The target is uS10, a protein of the small ribosomal subunit. Its site here consists of an exposed β-strand edge and a neighbouring helix, with hydrophobic side chains between them and charged ones around the rim. The binder is a nanobody.

Target sequence: MSLASRRKVRIRLYGTNPADLDQVAREIVDLAKKMGVAVRGPIPLPTKRLMVTVRRAPSGQGYHTFDHWELRISKRLIDIEASERVLRRLMTIRVPDTVKIELQLI

Starting nanobody: QVQLQESGGGLVQPGGSLRLSCAASGFEDSGSALSWVRQAPGEGREWVSAITWSGNIYYYADSVKGRFTIARDNVKNTLYLLMDSLKSDDTAVYYCARADLFSPHLSAFDIWGQGTQVTVSS

All structures and changes in binding described here are computed predictions, not laboratory measurements. Residues are numbered sequentially along each chain rather than by an antibody scheme.

In the starting design, the binder's CDR2 runs along the target strand, with Asn56 and Tyr58 pairing backbone to backbone with it. In CDR3, Leu101 and Phe102 rest against the target helix. Each mutant is built on and compared with the reference, meaning the best design so far.

Leu101Ile/Phe102Ile/His105Arg gives a predicted gain. Where Leu101 touched only target Arg88, binder Ile101 also reaches Glu84, Leu87 and Met91 on the helix. Ile102 keeps the phenylalanine's contacts with target Met91 and Leu103, and Arg105 turns a marginal contact with target Glu84 into a salt bridge. Broader coverage of the helix may help, though no edit can be credited alone. This mutant becomes the reference.

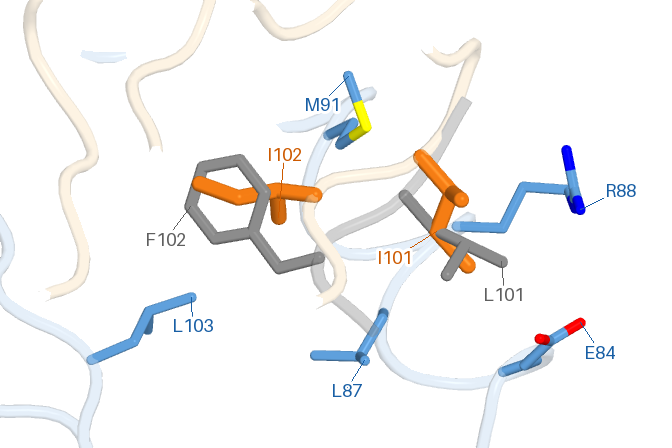
Leu101Ile and Phe102Ile, with old side chains in gray, new ones in orange, and target Glu84, Leu87, Arg88, Met91 and Leu103 in blue. In every panel, a dashed line is a polar contact in that particular model; some don't hold up in repeat predictions, and the text doesn't count them.

Arg105Asn leaves the modelled interaction about unchanged. The salt bridge to target Glu84 goes, while binder Trp47 and Pro104 pick up target Leu105 and binder Thr52 meets target Met91. Either the bridge is worth little or the new packing offsets it. The reference keeps Arg105.

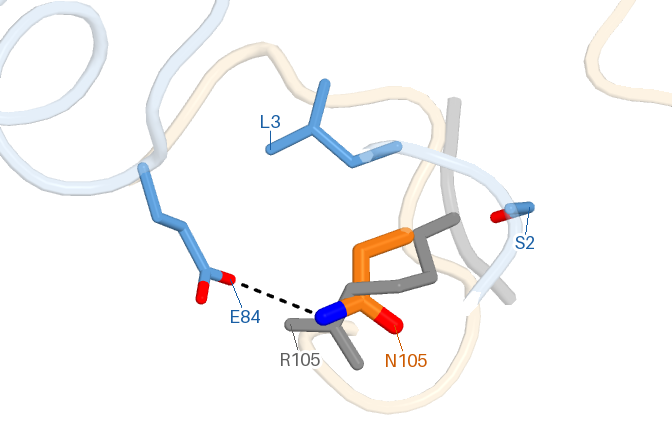
Arg105Asn beside target Ser2, Leu3 and Glu84.

With Tyr58Thr/Ile102Leu, the modelled interaction gets much weaker. Thr58 preserves the backbone pairing but loses the ring's packing against target Ile101 and Glu102. Leu102 holds target Met91 and lets go of Leu103. Both edits thin the side-chain packing, so either could be responsible, and neither is kept.

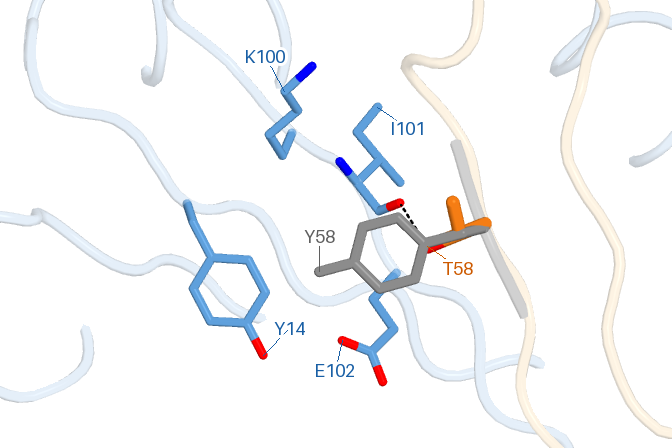
Tyr58Thr with target Tyr14, Lys100, Ile101 and Glu102.

Tyr58Thr/Ile101Tyr brings a large predicted loss. The binder can no longer be placed reliably, so its new contacts are unknown. Removing the ring from the target strand may hurt, as may forcing a bulky tyrosine against the helix.

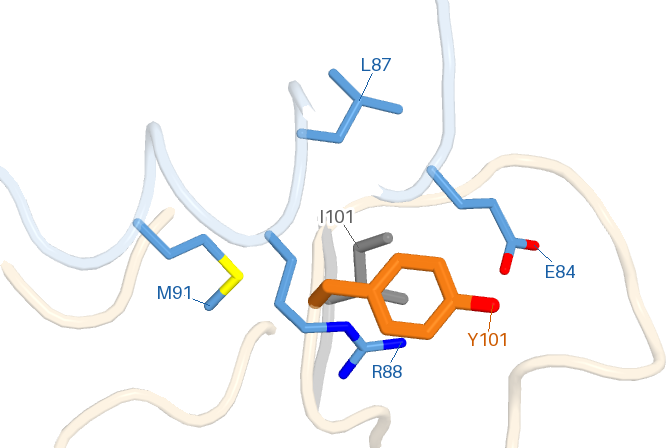
Ile101Tyr laid onto the reference pose, near target Glu84, Leu87, Arg88 and Met91.

For Asn56Ser/Tyr58Gln/Ile101Leu, the predicted loss is also large. No dependable complex emerges. The edits alter both strand-pairing residues and a main helix contact at once, and their effects cannot be separated.

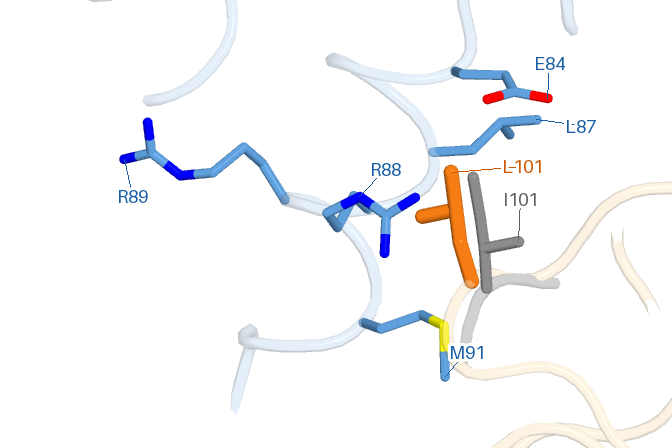
Ile101Leu superimposed on the reference pose, facing target Glu84, Leu87, Arg88 and Met91.

Tyr59Thr makes the modelled interaction stronger. The tyrosine lay across target Leu103, Gln104 and Leu105 and hydrogen-bonded to the Leu105 backbone. Threonine confines its packing and hydrogen bond to Leu103, while binder Thr52 gains target Met91 and binder Pro104 gains target Leu105. A compact, β-branched residue suits a strand and may let its neighbours settle closer. Thr59 enters the reference.

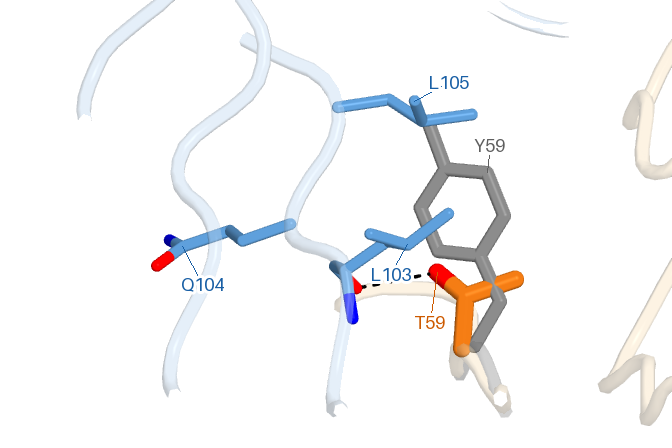
Tyr59Thr alongside target Leu103, Gln104 and Leu105.

Ile57Arg/Tyr58Ala/Ser103Leu produces a large predicted loss, and the pose becomes uncertain. In the reference, Ile57 lies on target Ile101 and Leu103, a hydrophobic patch that probably accommodates arginine poorly. However, the Tyr58 ring is also gone, and leucine replaces a serine that grazed target Glu84, so the cause is unresolved.

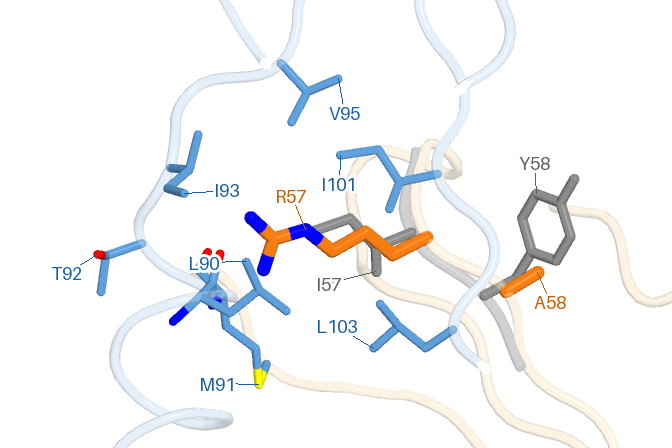
Ile57Arg and Tyr58Ala overlaid on the reference pose, with target Leu90, Met91, Val95, Ile101 and Leu103.

Ser32Ile makes no appreciable difference to predicted binding. Both side chains at this CDR1 position only brush target Met91, so the added hydrophobic surface apparently goes unused. Ser32 stays.

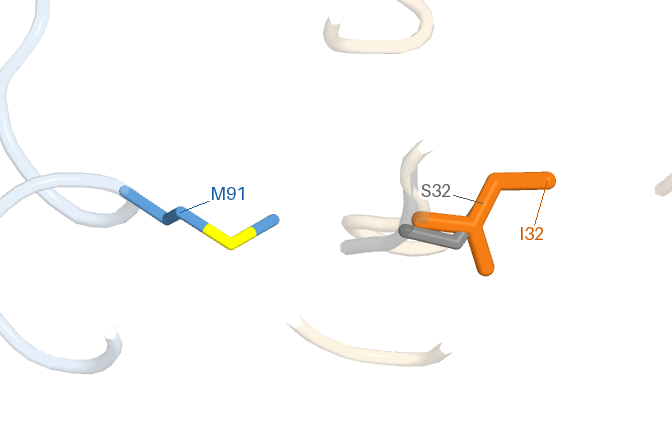
Ser32Ile near target Met91.

Asn56Asp weakens the modelled interaction sharply, leaving no trustworthy pose. Asn56 sits against target Val95, hydrogen-bonds to the backbone of target Val99 and pairs with the strand. Aspartate has nearly the same shape, which points to its charge as the problem: a carboxylate is costly to bury near backbone carbonyls and nonpolar groups.

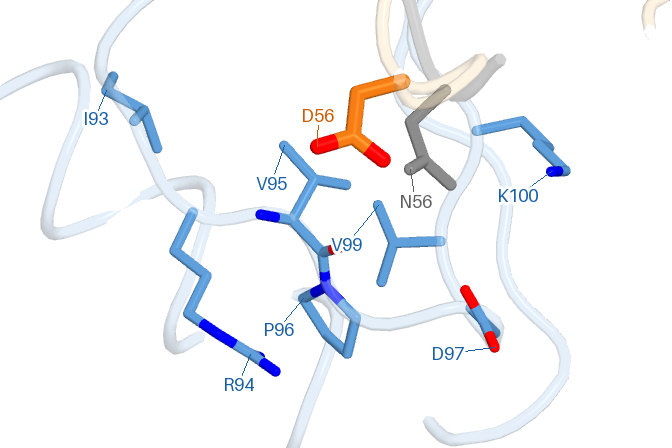
Asn56Asp placed on the reference pose, among target Val95, Pro96, Asp97 and Val99.

Ile101Gln results in a predicted loss. The isoleucine's close fit against target Glu84, Leu87, Arg88 and Met91 dwindles to glancing contacts, and binder Asp100 loses its salt bridge to target Arg88. The flexible, polar glutamine seems unable to seat CDR3 as firmly on the helix.

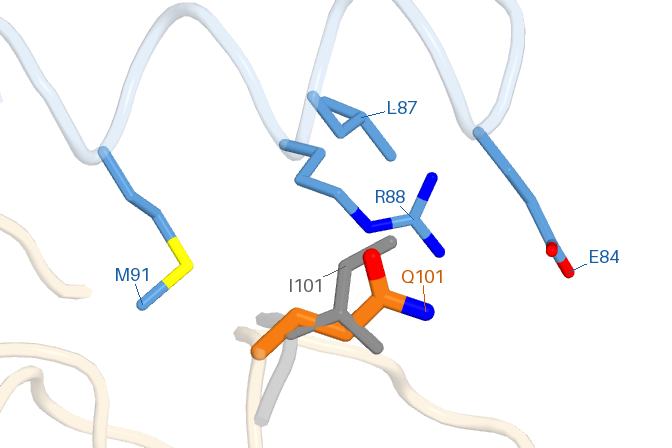
Ile101Gln opposite target Glu84, Leu87, Arg88 and Met91.

With Arg105Tyr, the modelled interaction gets weaker. Tyrosine gives up the salt bridge to target Glu84 and leans on target Ser2 and Leu3 instead. Since asparagine lost the same bridge at no clear cost, the bulky ring or its new placement is the likelier cause.

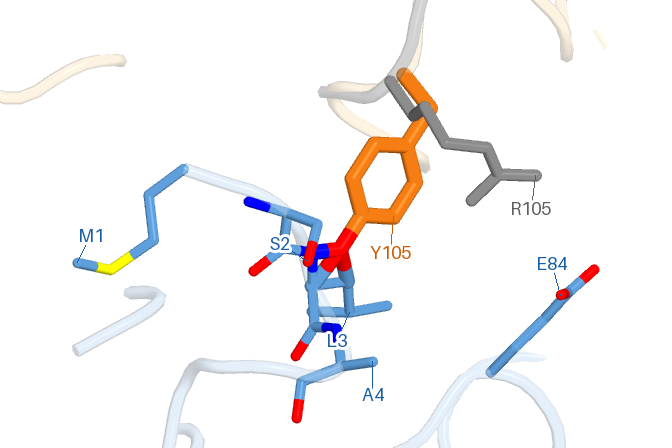
Arg105Tyr with target Met1, Ser2, Leu3, Ala4 and Glu84.

Asn56Val/Thr59Ile yields a predicted gain. Val56 loses the hydrogen bond to target Val99 but retains the Val95 contact and the strand pairing. Ile59 gives up a hydrogen bond too, and extends its packing from target Leu103 to Leu105. New hydrogen bonds join binder Lys65 to target Gln104 and binder Ser103 to target Glu84. Nonpolar, β-branched residues plausibly suit this hydrophobic strand edge, though their separate shares are unknown. Both are carried into the reference.

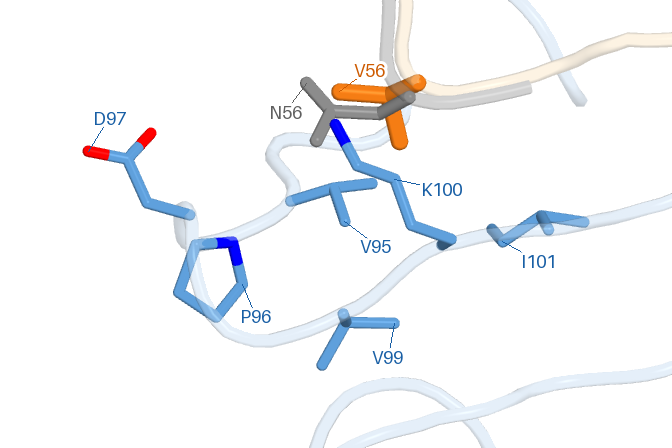
Asn56Val next to target Val95, Pro96, Val99 and Ile101.

Ser103Arg causes a large predicted loss. Arginine replaces the serine's hydrogen bond to target Glu84 with a salt bridge, but it comes close to the like charge of target Arg88, and binder Arg105 loses its own bridge to Glu84. Repulsion and crowding probably outweigh the new pairing.

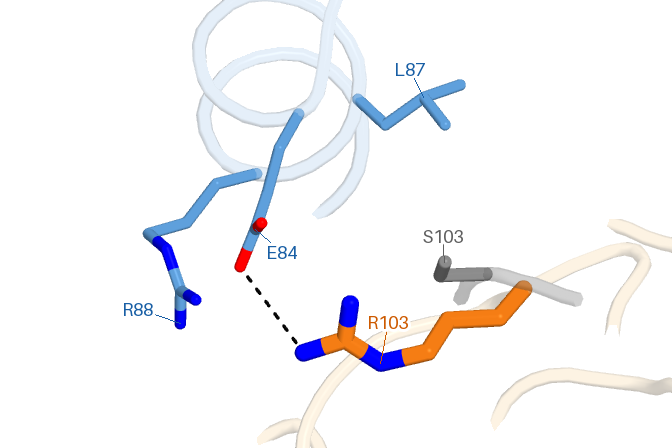
Ser103Arg beside target Glu84, Leu87 and Arg88.

Tyr58Lys leaves the modelled interaction far weaker, with no reliable placement of the binder. This single edit shows that the side chain matters at position 58, even though its strand-pairing hydrogen bonds come from the backbone. Lysine presumably cannot replace the flat ring lying over target Ile101 and Glu102, despite a charge that might attract the glutamate.

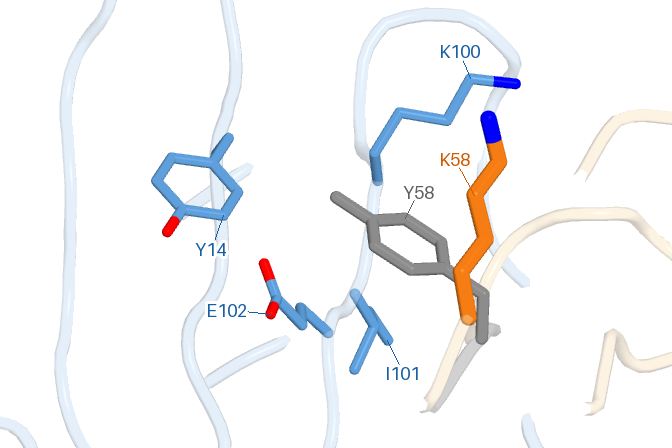
Tyr58Lys laid onto the reference pose, with target Tyr14, Lys100, Ile101 and Glu102.

Tyr58Phe/Ile59Leu/Asp100Asn comes out as a predicted loss. Phe58 reproduces the tyrosine's contacts, but Leu59 no longer reaches target Leu105 and Asn100 cannot form the salt bridge to target Arg88. Binder Ser103 also loses its hydrogen bond to target Glu84. The contacts implicate positions 59 and 100 more than 58, without isolating either.

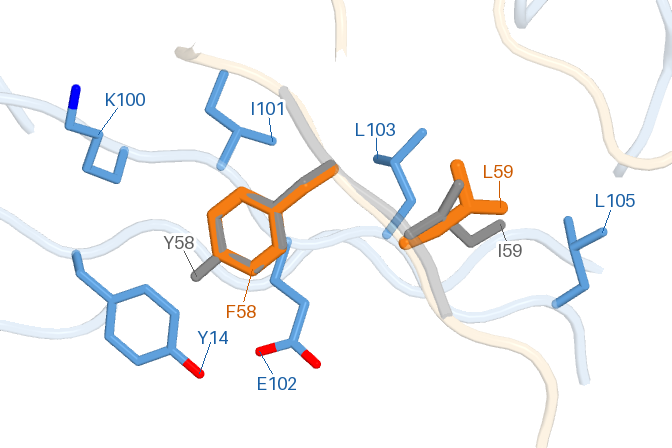
Tyr58Phe and Ile59Leu along target Ile101, Glu102, Leu103 and Leu105.

Ile101His is about level with the reference in predicted binding. Histidine stays against target Leu87, Arg88 and Met91 and hydrogen-bonds to Glu84. Set beside the glutamine result, this suggests that polarity is tolerable here provided the helix packing survives. The reference retains isoleucine.

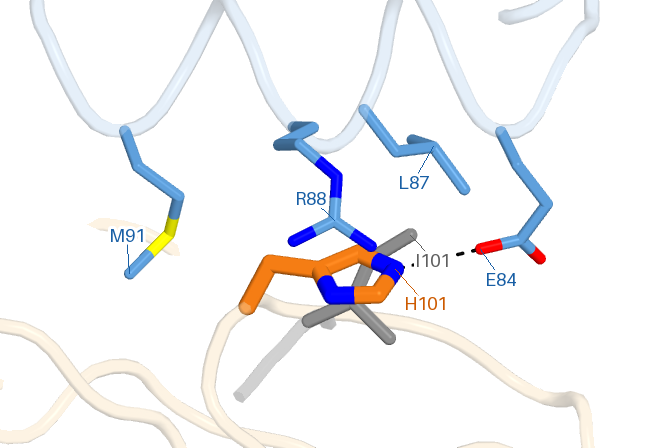
Ile101His facing target Glu84, Leu87, Arg88 and Met91.

Under Ile57Val/Asp100Lys/Pro104Asp, the modelled interaction gets much weaker. Val57 still touches target Ile101 and Leu103. Lys100 forfeits the salt bridge to target Arg88, Asp104 keeps target Leu105 but loses Met1, and binder Ser103 and Arg105 both lose their bonds to target Glu84. Disruption of the CDR3 polar network is a reasonable explanation, although it cannot be pinned on one edit.

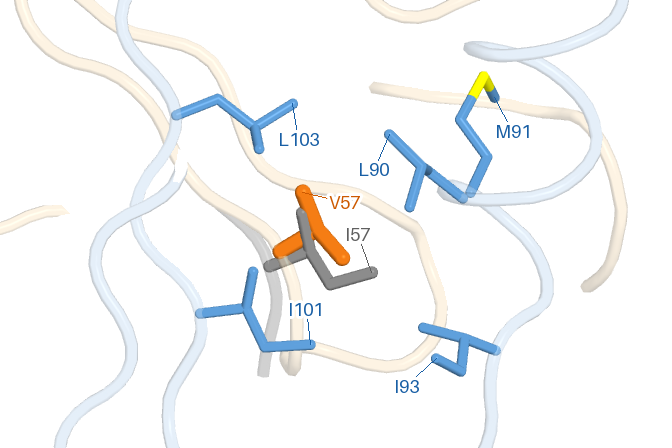
Ile57Val among target Leu90, Met91, Ile93, Ile101 and Leu103.

Ser32Trp/Tyr58His/Asp100Val gives a large predicted loss. The pose is too uncertain for contacts to explain it. The mutant adds bulk near target Met91, changes the ring on the strand and removes the charge partner of target Arg88, any of which could contribute.

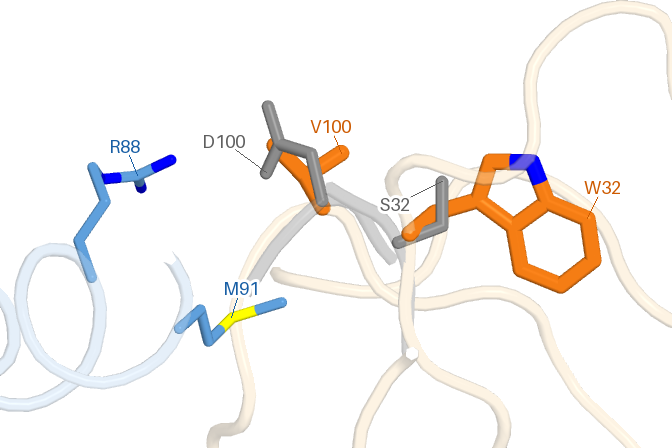
Ser32Trp and Asp100Val superimposed on the reference pose, near target Arg88 and Met91.

The best design of the series carries Asn56Val/Tyr59Ile/Leu101Ile/Phe102Ile/His105Arg. Its interface is modelled with confidence, and its predicted gain over the start is large.

Final nanobody: QVQLQESGGGLVQPGGSLRLSCAASGFEDSGSALSWVRQAPGEGREWVSAITWSGVIYIYADSVKGRFTIARDNVKNTLYLLMDSLKSDDTAVYYCARADIISPRLSAFDIWGQGTQVTVSS

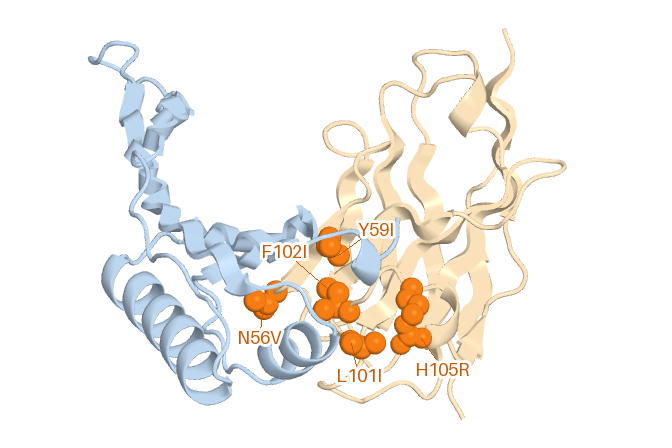
The whole final complex, with the target in pale blue, the binder in pale orange and side chains that differ from the start as orange spheres.

Against this target, the predictions favor a binder that pairs with the strand edge and covers the adjacent helix. In CDR2, binder positions 56 and 58 supply the backbone pairing, and Val56, Ile57 and Ile59 lay branched hydrophobic side chains over target Val95, Ile101, Leu103 and Leu105. Position 58 does best with tyrosine. Every mutant replacing it shows a predicted loss, although only lysine is tested alone and phenylalanine preserves its contacts.

In CDR3, the predictions favor close helix packing at binder position 101, from isoleucine or histidine, and a hydrophobic residue at 102 that spans target Met91 and Leu103. Around these, binder Asp100 pairs with target Arg88, a small Ser103 hydrogen-bonds to target Glu84, and position 105 accepts arginine or asparagine. The single edits argue against aspartate at 56, lysine at 58, glutamine at 101, arginine at 103 and tyrosine at 105. With less certainty, the combined edits warn against putting a charge at 57 or removing the acid at 100.